Side-chain replacements in a minibinder against a histidine phosphatase family protein

The starting design was a helical minibinder of 65 residues, modelled against a histidine phosphatase family protein from a Gammaproteobacteria bacterium. All structures and effects on binding described here came from computational prediction, not from experiment.

Target sequence: MRWRRLPRPAFQMASDCDRTHVDLIRHGEHLLADAICGITDPDLSTRGWQQLESQCKRLIDQGESWDICISSPRIRCAHFAEQLCQQLALELIVEDGFAEVDFGRWEGLSFAELNRSCPGEWQNWIDNPAHPPLHGGEGQSEFLHRIQQSWNALFGRYQGKRILLFSHGGVIRAIFADIFGLDARALLRFNVPHACHSRIIAYHMANKPNWFQLDSHNSLLQ

Starting binder sequence: SKREEIVRVLEGAGADDEAAIAELSRIYRELRASGTEEDLRLAKVVEGIQNRVARRHREKARAEQ

Predicted structure:
């Protein structure tokens, strides 16, 4: 087997401007914990706040630092991000492009309620990403495109920086699908629990697309 | 009525914010389960009220450190 000699891209030589680091954090538990939330905007529960505090303390204790913080506009992301950035004297940018899927009529329902009231609609949405969504909100293809645009814009604006990004399970999954070239049906294959931390390293090459490495995801053993 | 329940919860919130937050979650789920347009609008109001109670609760806890 010849797997032990996987090459890194040659453009990775010596320069900090050759790469950008992105630490992705999903929000903690929120006050409407069993509800489907896209544009529905519950704040963090006490436990959700503590989850984020513990995760960010772990990263800081390990010597991590950042140049800029970016947050989804949802208050379950932005409220904690605002407080953390004040404590760290870190610039905070709120970016609408990193908001969760707009789930339309499904907003506020639990999955049990969705399955009872709207049988088959969840599976239809998963299986038919190109079709208009039955919930009447944001389609999967529309969502994936929004995230791709917002993700790529980071590297036009913050190349060479260490970015801390607070967002959502759907957004983090969409970023993974984009960087790995996966279709929408692969999104649920990634487990992204509350306050989950992931690191992506973007490697920049002249006249070529950025090359992305998932450096770690949901690591409990660091 | 559900509006009357919301008022009663708010009258008790300062004394026990955690209980108020839990009751507002219950009321929210009942309004969503009802599904009428009026109850869905009221659920949005409950969402905002719960957020404000939770924020005040965290601010009180920090001030007592």
């Amino acid at each position: 087997m010849r797997w032990r000699r996987l090459p890194r891209p040659a453009f990775q030589m010596a320069s900090d401007c050759d790469r950008t680091h992105v630490d992705l954090i999903r929000h903690g538990e929120h006050l409407l914990a069993d509800a489907i939330c896209g544009i529905t905007d519950p704040d963090l529960s006490t436990r959700g706040w503590q989850q984020l505090e513990s995760q960010c303390k772990r990263l800081i204790d390990q010597g991590e630092s950042w140049d800029i913080c970016i947050s989804s506009p949802r208050i379950r992301c932005a409220h904690f991000a605002e407080q953390l950035c004040q404590q760290l004297a870190l610039e905070l940018i709120v970016e609408d492009g990193f908001a969760e899927v707009d789930f339309g009529r499904w907003e506020g329902l639990s999955f049990a309620e969705l399955n009872r009231s709207c049988p088959g609609e969840w599976q239809n949405w998963i299986d038919n990403p190109a079709h208009p969504p039955l919930h009447g909100g944001e389609g999967q293809s529309e969502f994936l495109h929004r995230i791709q645009q917002s993700w790529n814009a980071l590297f036009g604006r913050y190349q060479g920086k260490r970015i801390l990004l607070f967002s959502h399970g759907g957004v983090i999954r969409a970023i993974f699908a984009d960087i790995f070239g996966l279709d929408a049906r692969a999104l649920l294959r990634f487990n992204v629990p509350h306050a989950c931390h992931s690191r992506i390293i973007a490697y920049h090459m002249a006249n070529k697309p950025n090359w992305f490495q998932l450096d770690s995801h949901n690591s409990l053993l660091q | 009525s559900k509006r009357e329940e919301i008022v009663r919860v708010l009258e008790g919130a300062g004394a026990d914010d955690e209980a108020a937050i839990a009751e507002l979650s219950r009321i929210y789920r009942e309004l969503r389960a009802s599904g009428t347009e009026e109850d869905l609008r009221l659920a949005k109001v409950v969402e905002g009220i719960q957020n404000r109670v939770a924020r005040r609760h965290r601010e009180k806890a920090r001030a007592e450190q």

The binder met the target through its second and third helices. From helix 2, Ser25 and Arg32 hydrogen-bonded to the backbone of target Leu31 and Glu107, respectively, while Tyr28 lay against target Leu32 and Gly108. From helix 3, Gln50 and Ala54 rested on target Leu31, and Glu47 and Asn51 engaged the target loop running from Asp41 to Asp43. Further along, binder Arg58 formed a salt bridge with target Asp43, and binder Arg62 hydrogen-bonded to target Gln83. Each variant was compared with the baseline, meaning the best design up to that point.

1. Ala54Leu, in helix 3, was expected to reduce affinity greatly. The alanine methyl group had rested on target Leu31, whereas with leucine the model could not place the binder reliably. The helix probably lay too close to the target here to accommodate a larger side chain. The starting design remained the baseline.

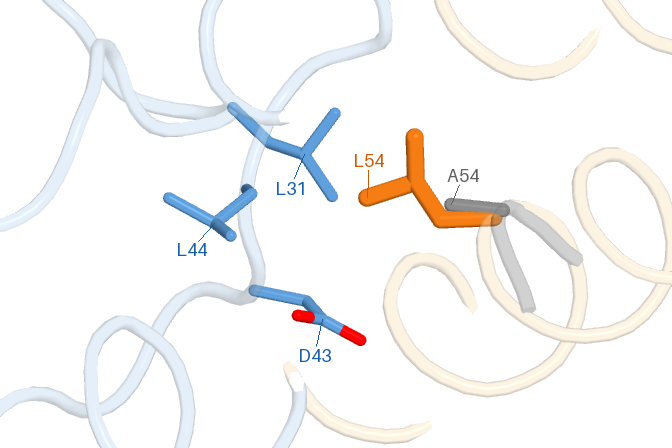
Ala54Leu overlaid on the earlier pose near target Leu31, Asp43 and Leu44, with the old side chain gray, the new one orange and target residues blue. In every panel, a dashed line is a polar contact in that particular model; the text follows the consensus of the predictions, so the two can differ.

2. Glu47Arg, also in helix 3, made the binder far less likely to bind, by the model. Glutamate had touched target Asp41 and hydrogen-bonded to its backbone. Although a positive charge might seem suited to a neighboring aspartate, arginine yielded no dependable pose, perhaps because its long, charged side chain fitted poorly against this loop. It was discarded.

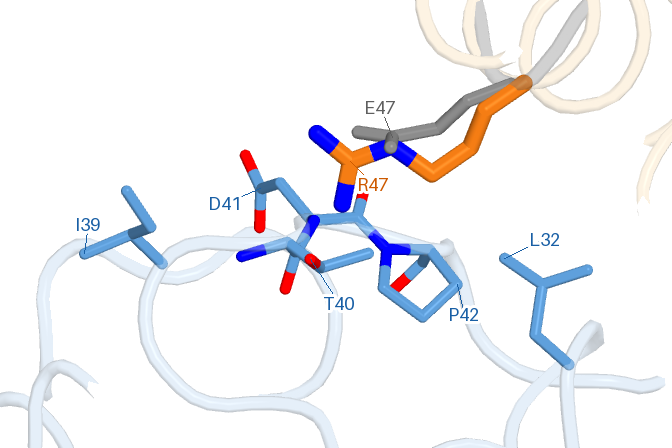
Glu47Arg overlaid on the earlier pose, with target Leu32, Ile39, Thr40, Asp41 and Pro42.

3. With Glu47Leu, predicted affinity was higher. Leucine gave up the backbone hydrogen bond but kept contact with target Asp41 and also reached target Leu32 and Pro42. Covering these nonpolar side chains, without the cost of burying a charge, was probably worth more than the lost bond. This variant became the baseline.

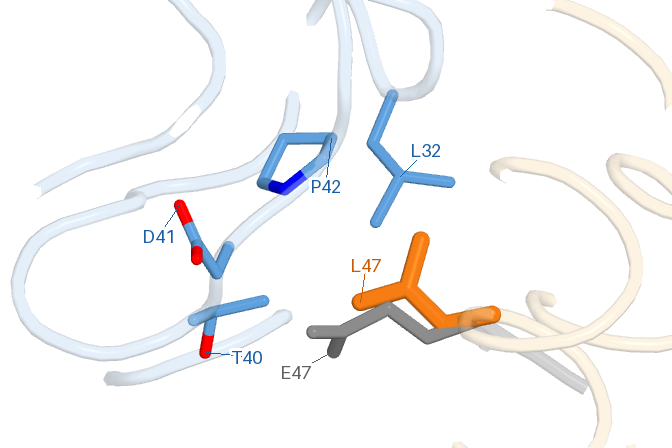
Glu47Leu with target Leu32, Thr40, Asp41 and Pro42.

4. Glu64Ala, near the end of helix 3, left predicted affinity essentially unchanged. Neither residue made lasting contact with the target, which suggested that the position lay outside the interface. Binder Arg32 lost its contact with target Gly108, at no evident cost. The replacement was not kept.

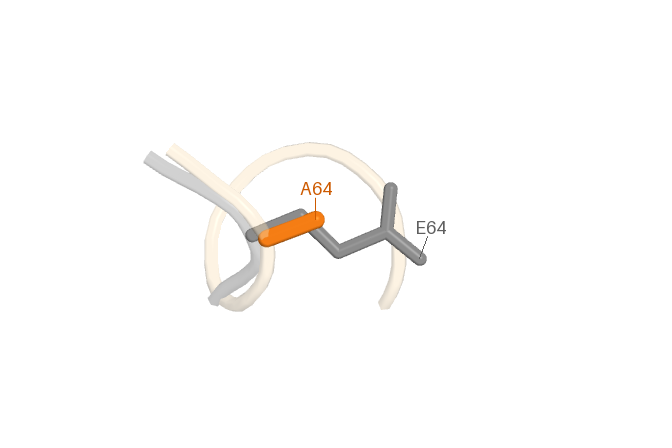
Glu64Ala, with no target residue near enough to be drawn.

5. Leu47Gln was expected to hurt binding severely. Glutamine restored the hydrogen bond to the backbone of target Asp41 but lost leucine's contacts with target Leu32 and Pro42. Since it was uncharged and similar in size, the result suggested that leucine's advantage lay in its hydrophobic surface and not merely in the removal of a charge. Leu47 stayed.

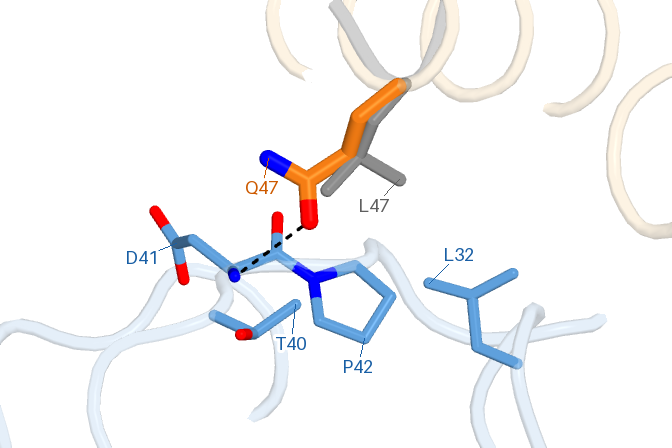
Leu47Gln with target Leu32, Thr40, Asp41 and Pro42.

6. Tyr28Ile, in helix 2, lowered predicted affinity. Both side chains lay against target Leu32, and binder Arg32 gained a contact with target Glu107, so the contacts alone did not explain the decline. The broad aromatic ring may have covered the surface better than the shorter, β-branched isoleucine. Tyrosine was retained.

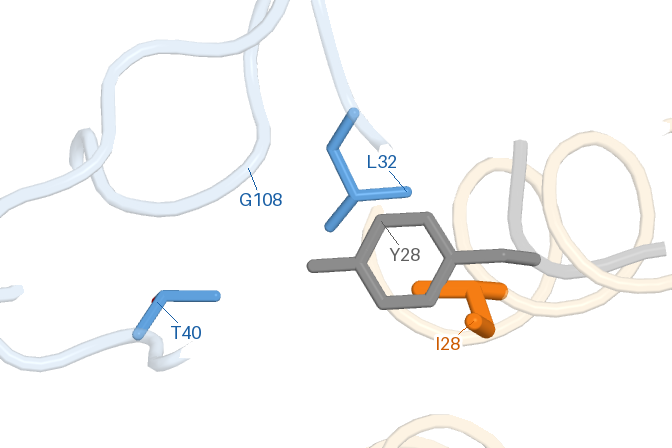
Tyr28Ile with target Leu32, Thr40 and Gly108.

7. Ala33Val, further along helix 2, was expected to enhance affinity. Alanine had made no persistent contact, whereas valine reached Glu113 on a target helix. Its additional methyl groups plausibly met the aliphatic part of that glutamate and extended the edge of the interface. The new baseline carried both Val33 and Leu47.

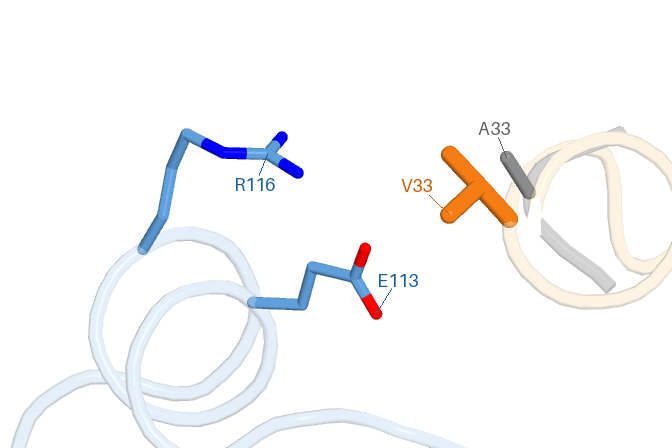
Ala33Val with target Glu113 and Arg116.

8. Arg62Leu, late in helix 3, was about as likely to bind as the baseline, by the model. Arginine by now only grazed target Gln83, and leucine did the same. So marginal a contact apparently depended little on charge, and the baseline stood.

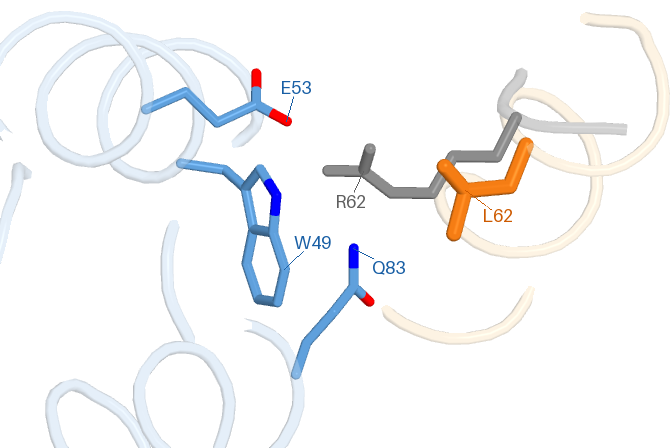
Arg62Leu with target Trp49, Glu53 and Gln83.

9. For Arg58Pro, in helix 3, predicted affinity was much lower. Arginine had paired with target Asp43 and leaned on target Trp49, while proline held no stable contact. Binder Arg55 took over the salt bridge, but helix 2 lost ground: Glu18 lost its hydrogen bond to target Thr46, and Arg32 lost its bond to the target Arg105 backbone and its contact with target Leu109. Proline lacks the amide hydrogen that a helix needs, so these distant losses may have reflected a distorted helix that shifted the whole binder. The variant was dropped.

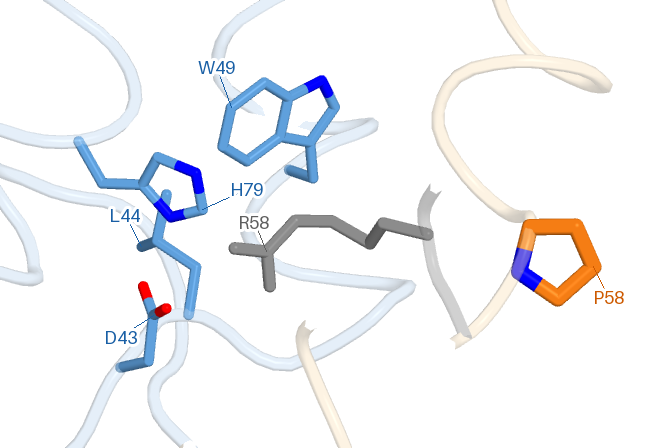
Arg58Pro with target Asp43, Leu44, Trp49 and His79.

10. Gln50His, in helix 3, was expected to reduce affinity sharply. Histidine still touched target Leu31, as glutamine had, but helix 2 sat differently. Binder Glu18 and Arg32 lost their hydrogen bonds to target Thr46 and Arg105, respectively, and binder Tyr28 left target Gly108, although Arg32 gained contact with target Glu107. The rigid ring may have displaced the binder where flexible glutamine could adapt. Gln50 was kept.

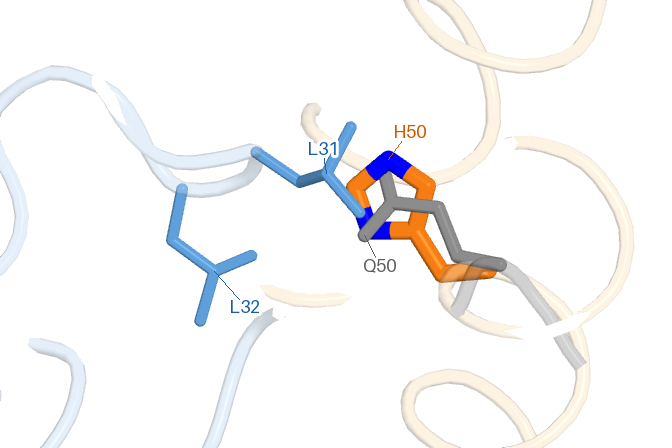
Gln50His with target Leu31 and Leu32.

11. Arg62Tyr was expected neither to help nor to hurt appreciably. Where arginine had only brushed target Gln83, tyrosine hydrogen-bonded to target Trp49, Glu53 and Gln83 and lay against Trp49 and Gln83. These additions brought no predicted benefit, possibly because polar bonds at an exposed rim largely substitute for bonds to water. The baseline was unchanged.

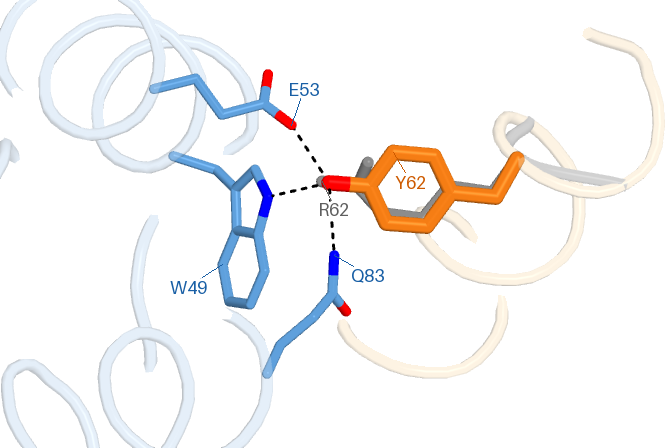
Arg62Tyr with target Trp49, Glu53 and Gln83.

12. By the model, Ala54Asp was much less likely to bind. In place of alanine's close fit on target Leu31, no reliable binding arrangement emerged. Aspartate would have put a negative charge against a hydrophobic residue and near target Asp43. Together with the leucine result, this pointed to a tight site with little room beyond a methyl group, and alanine stayed.

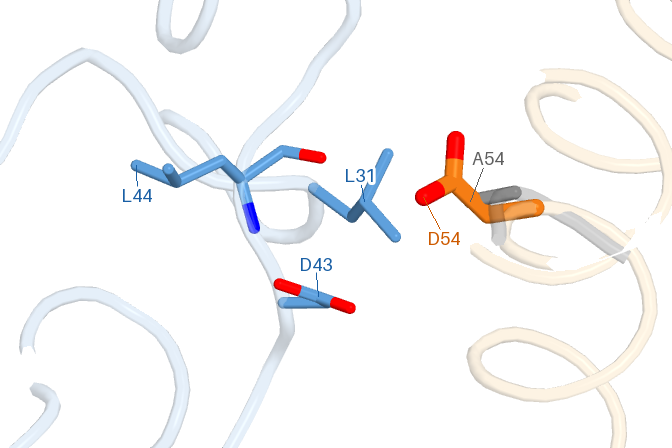
Ala54Asp with target Leu31, Asp43 and Leu44.

13. Arg62Gly had no appreciable effect on predicted affinity. Removing the side chain ended the faint contact with target Gln83, and glycine's weak helix propensity presumably mattered little so near the chain end. With leucine, tyrosine and glycine all neutral, this position appeared to contribute little. Arg62 remained.

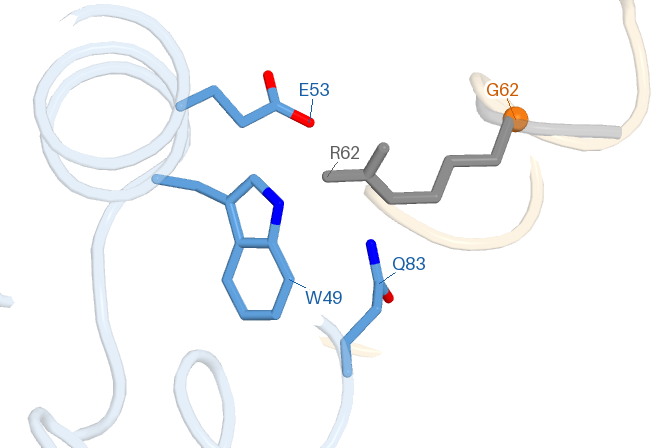
Arg62Gly with target Trp49, Glu53 and Gln83.

14. Predicted affinity held level with Glu18Asp, in helix 2. Aspartate, shorter by a methylene group, did not maintain glutamate's hydrogen bond to target Thr46. That bond therefore seemed dispensable, and its loss in the proline and histidine variants was probably a symptom of a shifted binder. The replacement was not adopted.

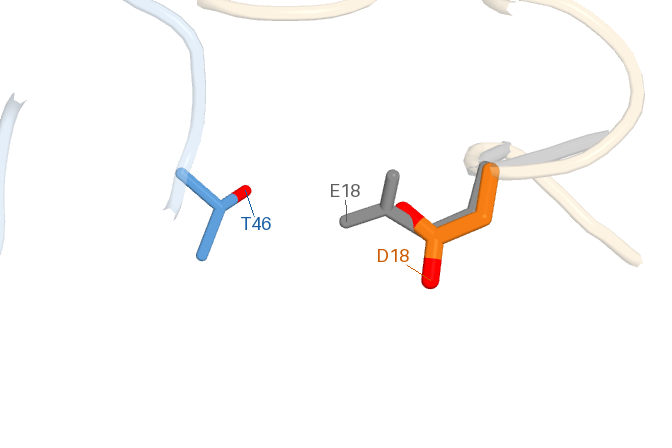
Glu18Asp with target Thr46.

15. Arg58Val was expected to bind about as well as the baseline. Valine gave up the salt bridge to target Asp43 but preserved contact with target Trp49. The charge pair was thus apparently unnecessary, and proline's penalty more likely came from disturbing the backbone or losing the tryptophan contact. The baseline was retained.

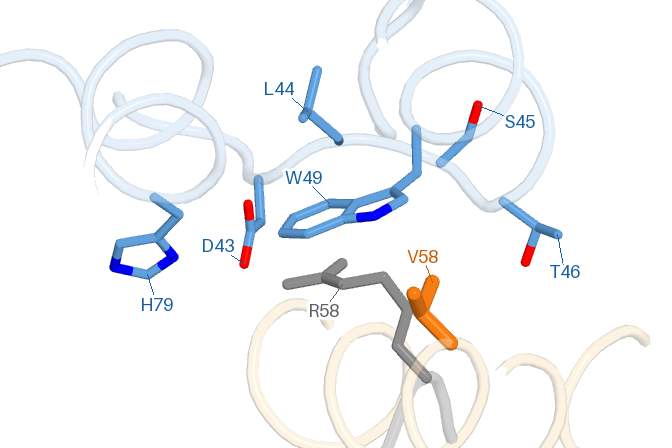
Arg58Val with target Asp43, Leu44, Ser45, Thr46, Trp49 and His79.

The best design was variant 7, which combined Glu47Leu and Ala33Val. Its interface was modelled with confidence, and its predicted affinity was far higher than that of the starting design.

Final binder sequence: SKREEIVRVLEGAGADDEAAIAELSRIYRELRVSGTEEDLRLAKVVLGIQNRVARRHREKARAEQ

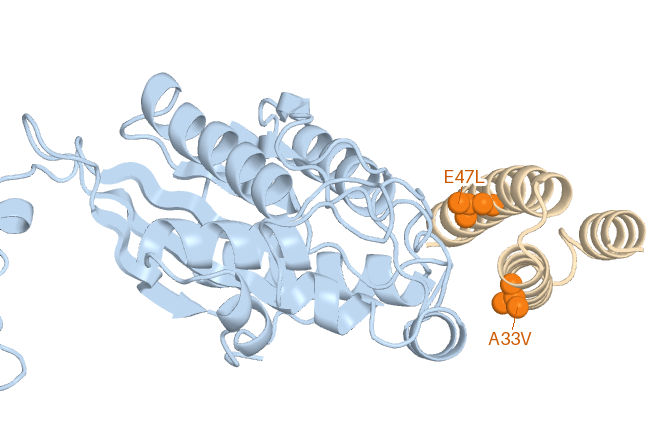
The final complex, with the target pale blue, the binder pale orange and the side chains that differ from the start as orange spheres.

Overall, the predictions favored close nonpolar packing on the target loops bearing Leu31, Leu32 and Pro42. On the binder, this meant hydrophobic leucine at position 47, small alanine at 54, flexible glutamine at 50 and aromatic tyrosine at 28, with valine at 33 extending the interface to target Glu113. Binder Ser25, Arg32 and Asn51 hydrogen-bonded to the target's loop backbones, but they were never replaced, so their importance remained untested. Position 58 accepted arginine or valine, both touching target Trp49, while positions 18, 62 and 64 tolerated every replacement tried. The predictions disfavored polar or charged residues at 47, added bulk or charge at 54, histidine at 50, isoleucine at 28 and proline at 58, and they did not reward extra hydrogen bonds at the rim.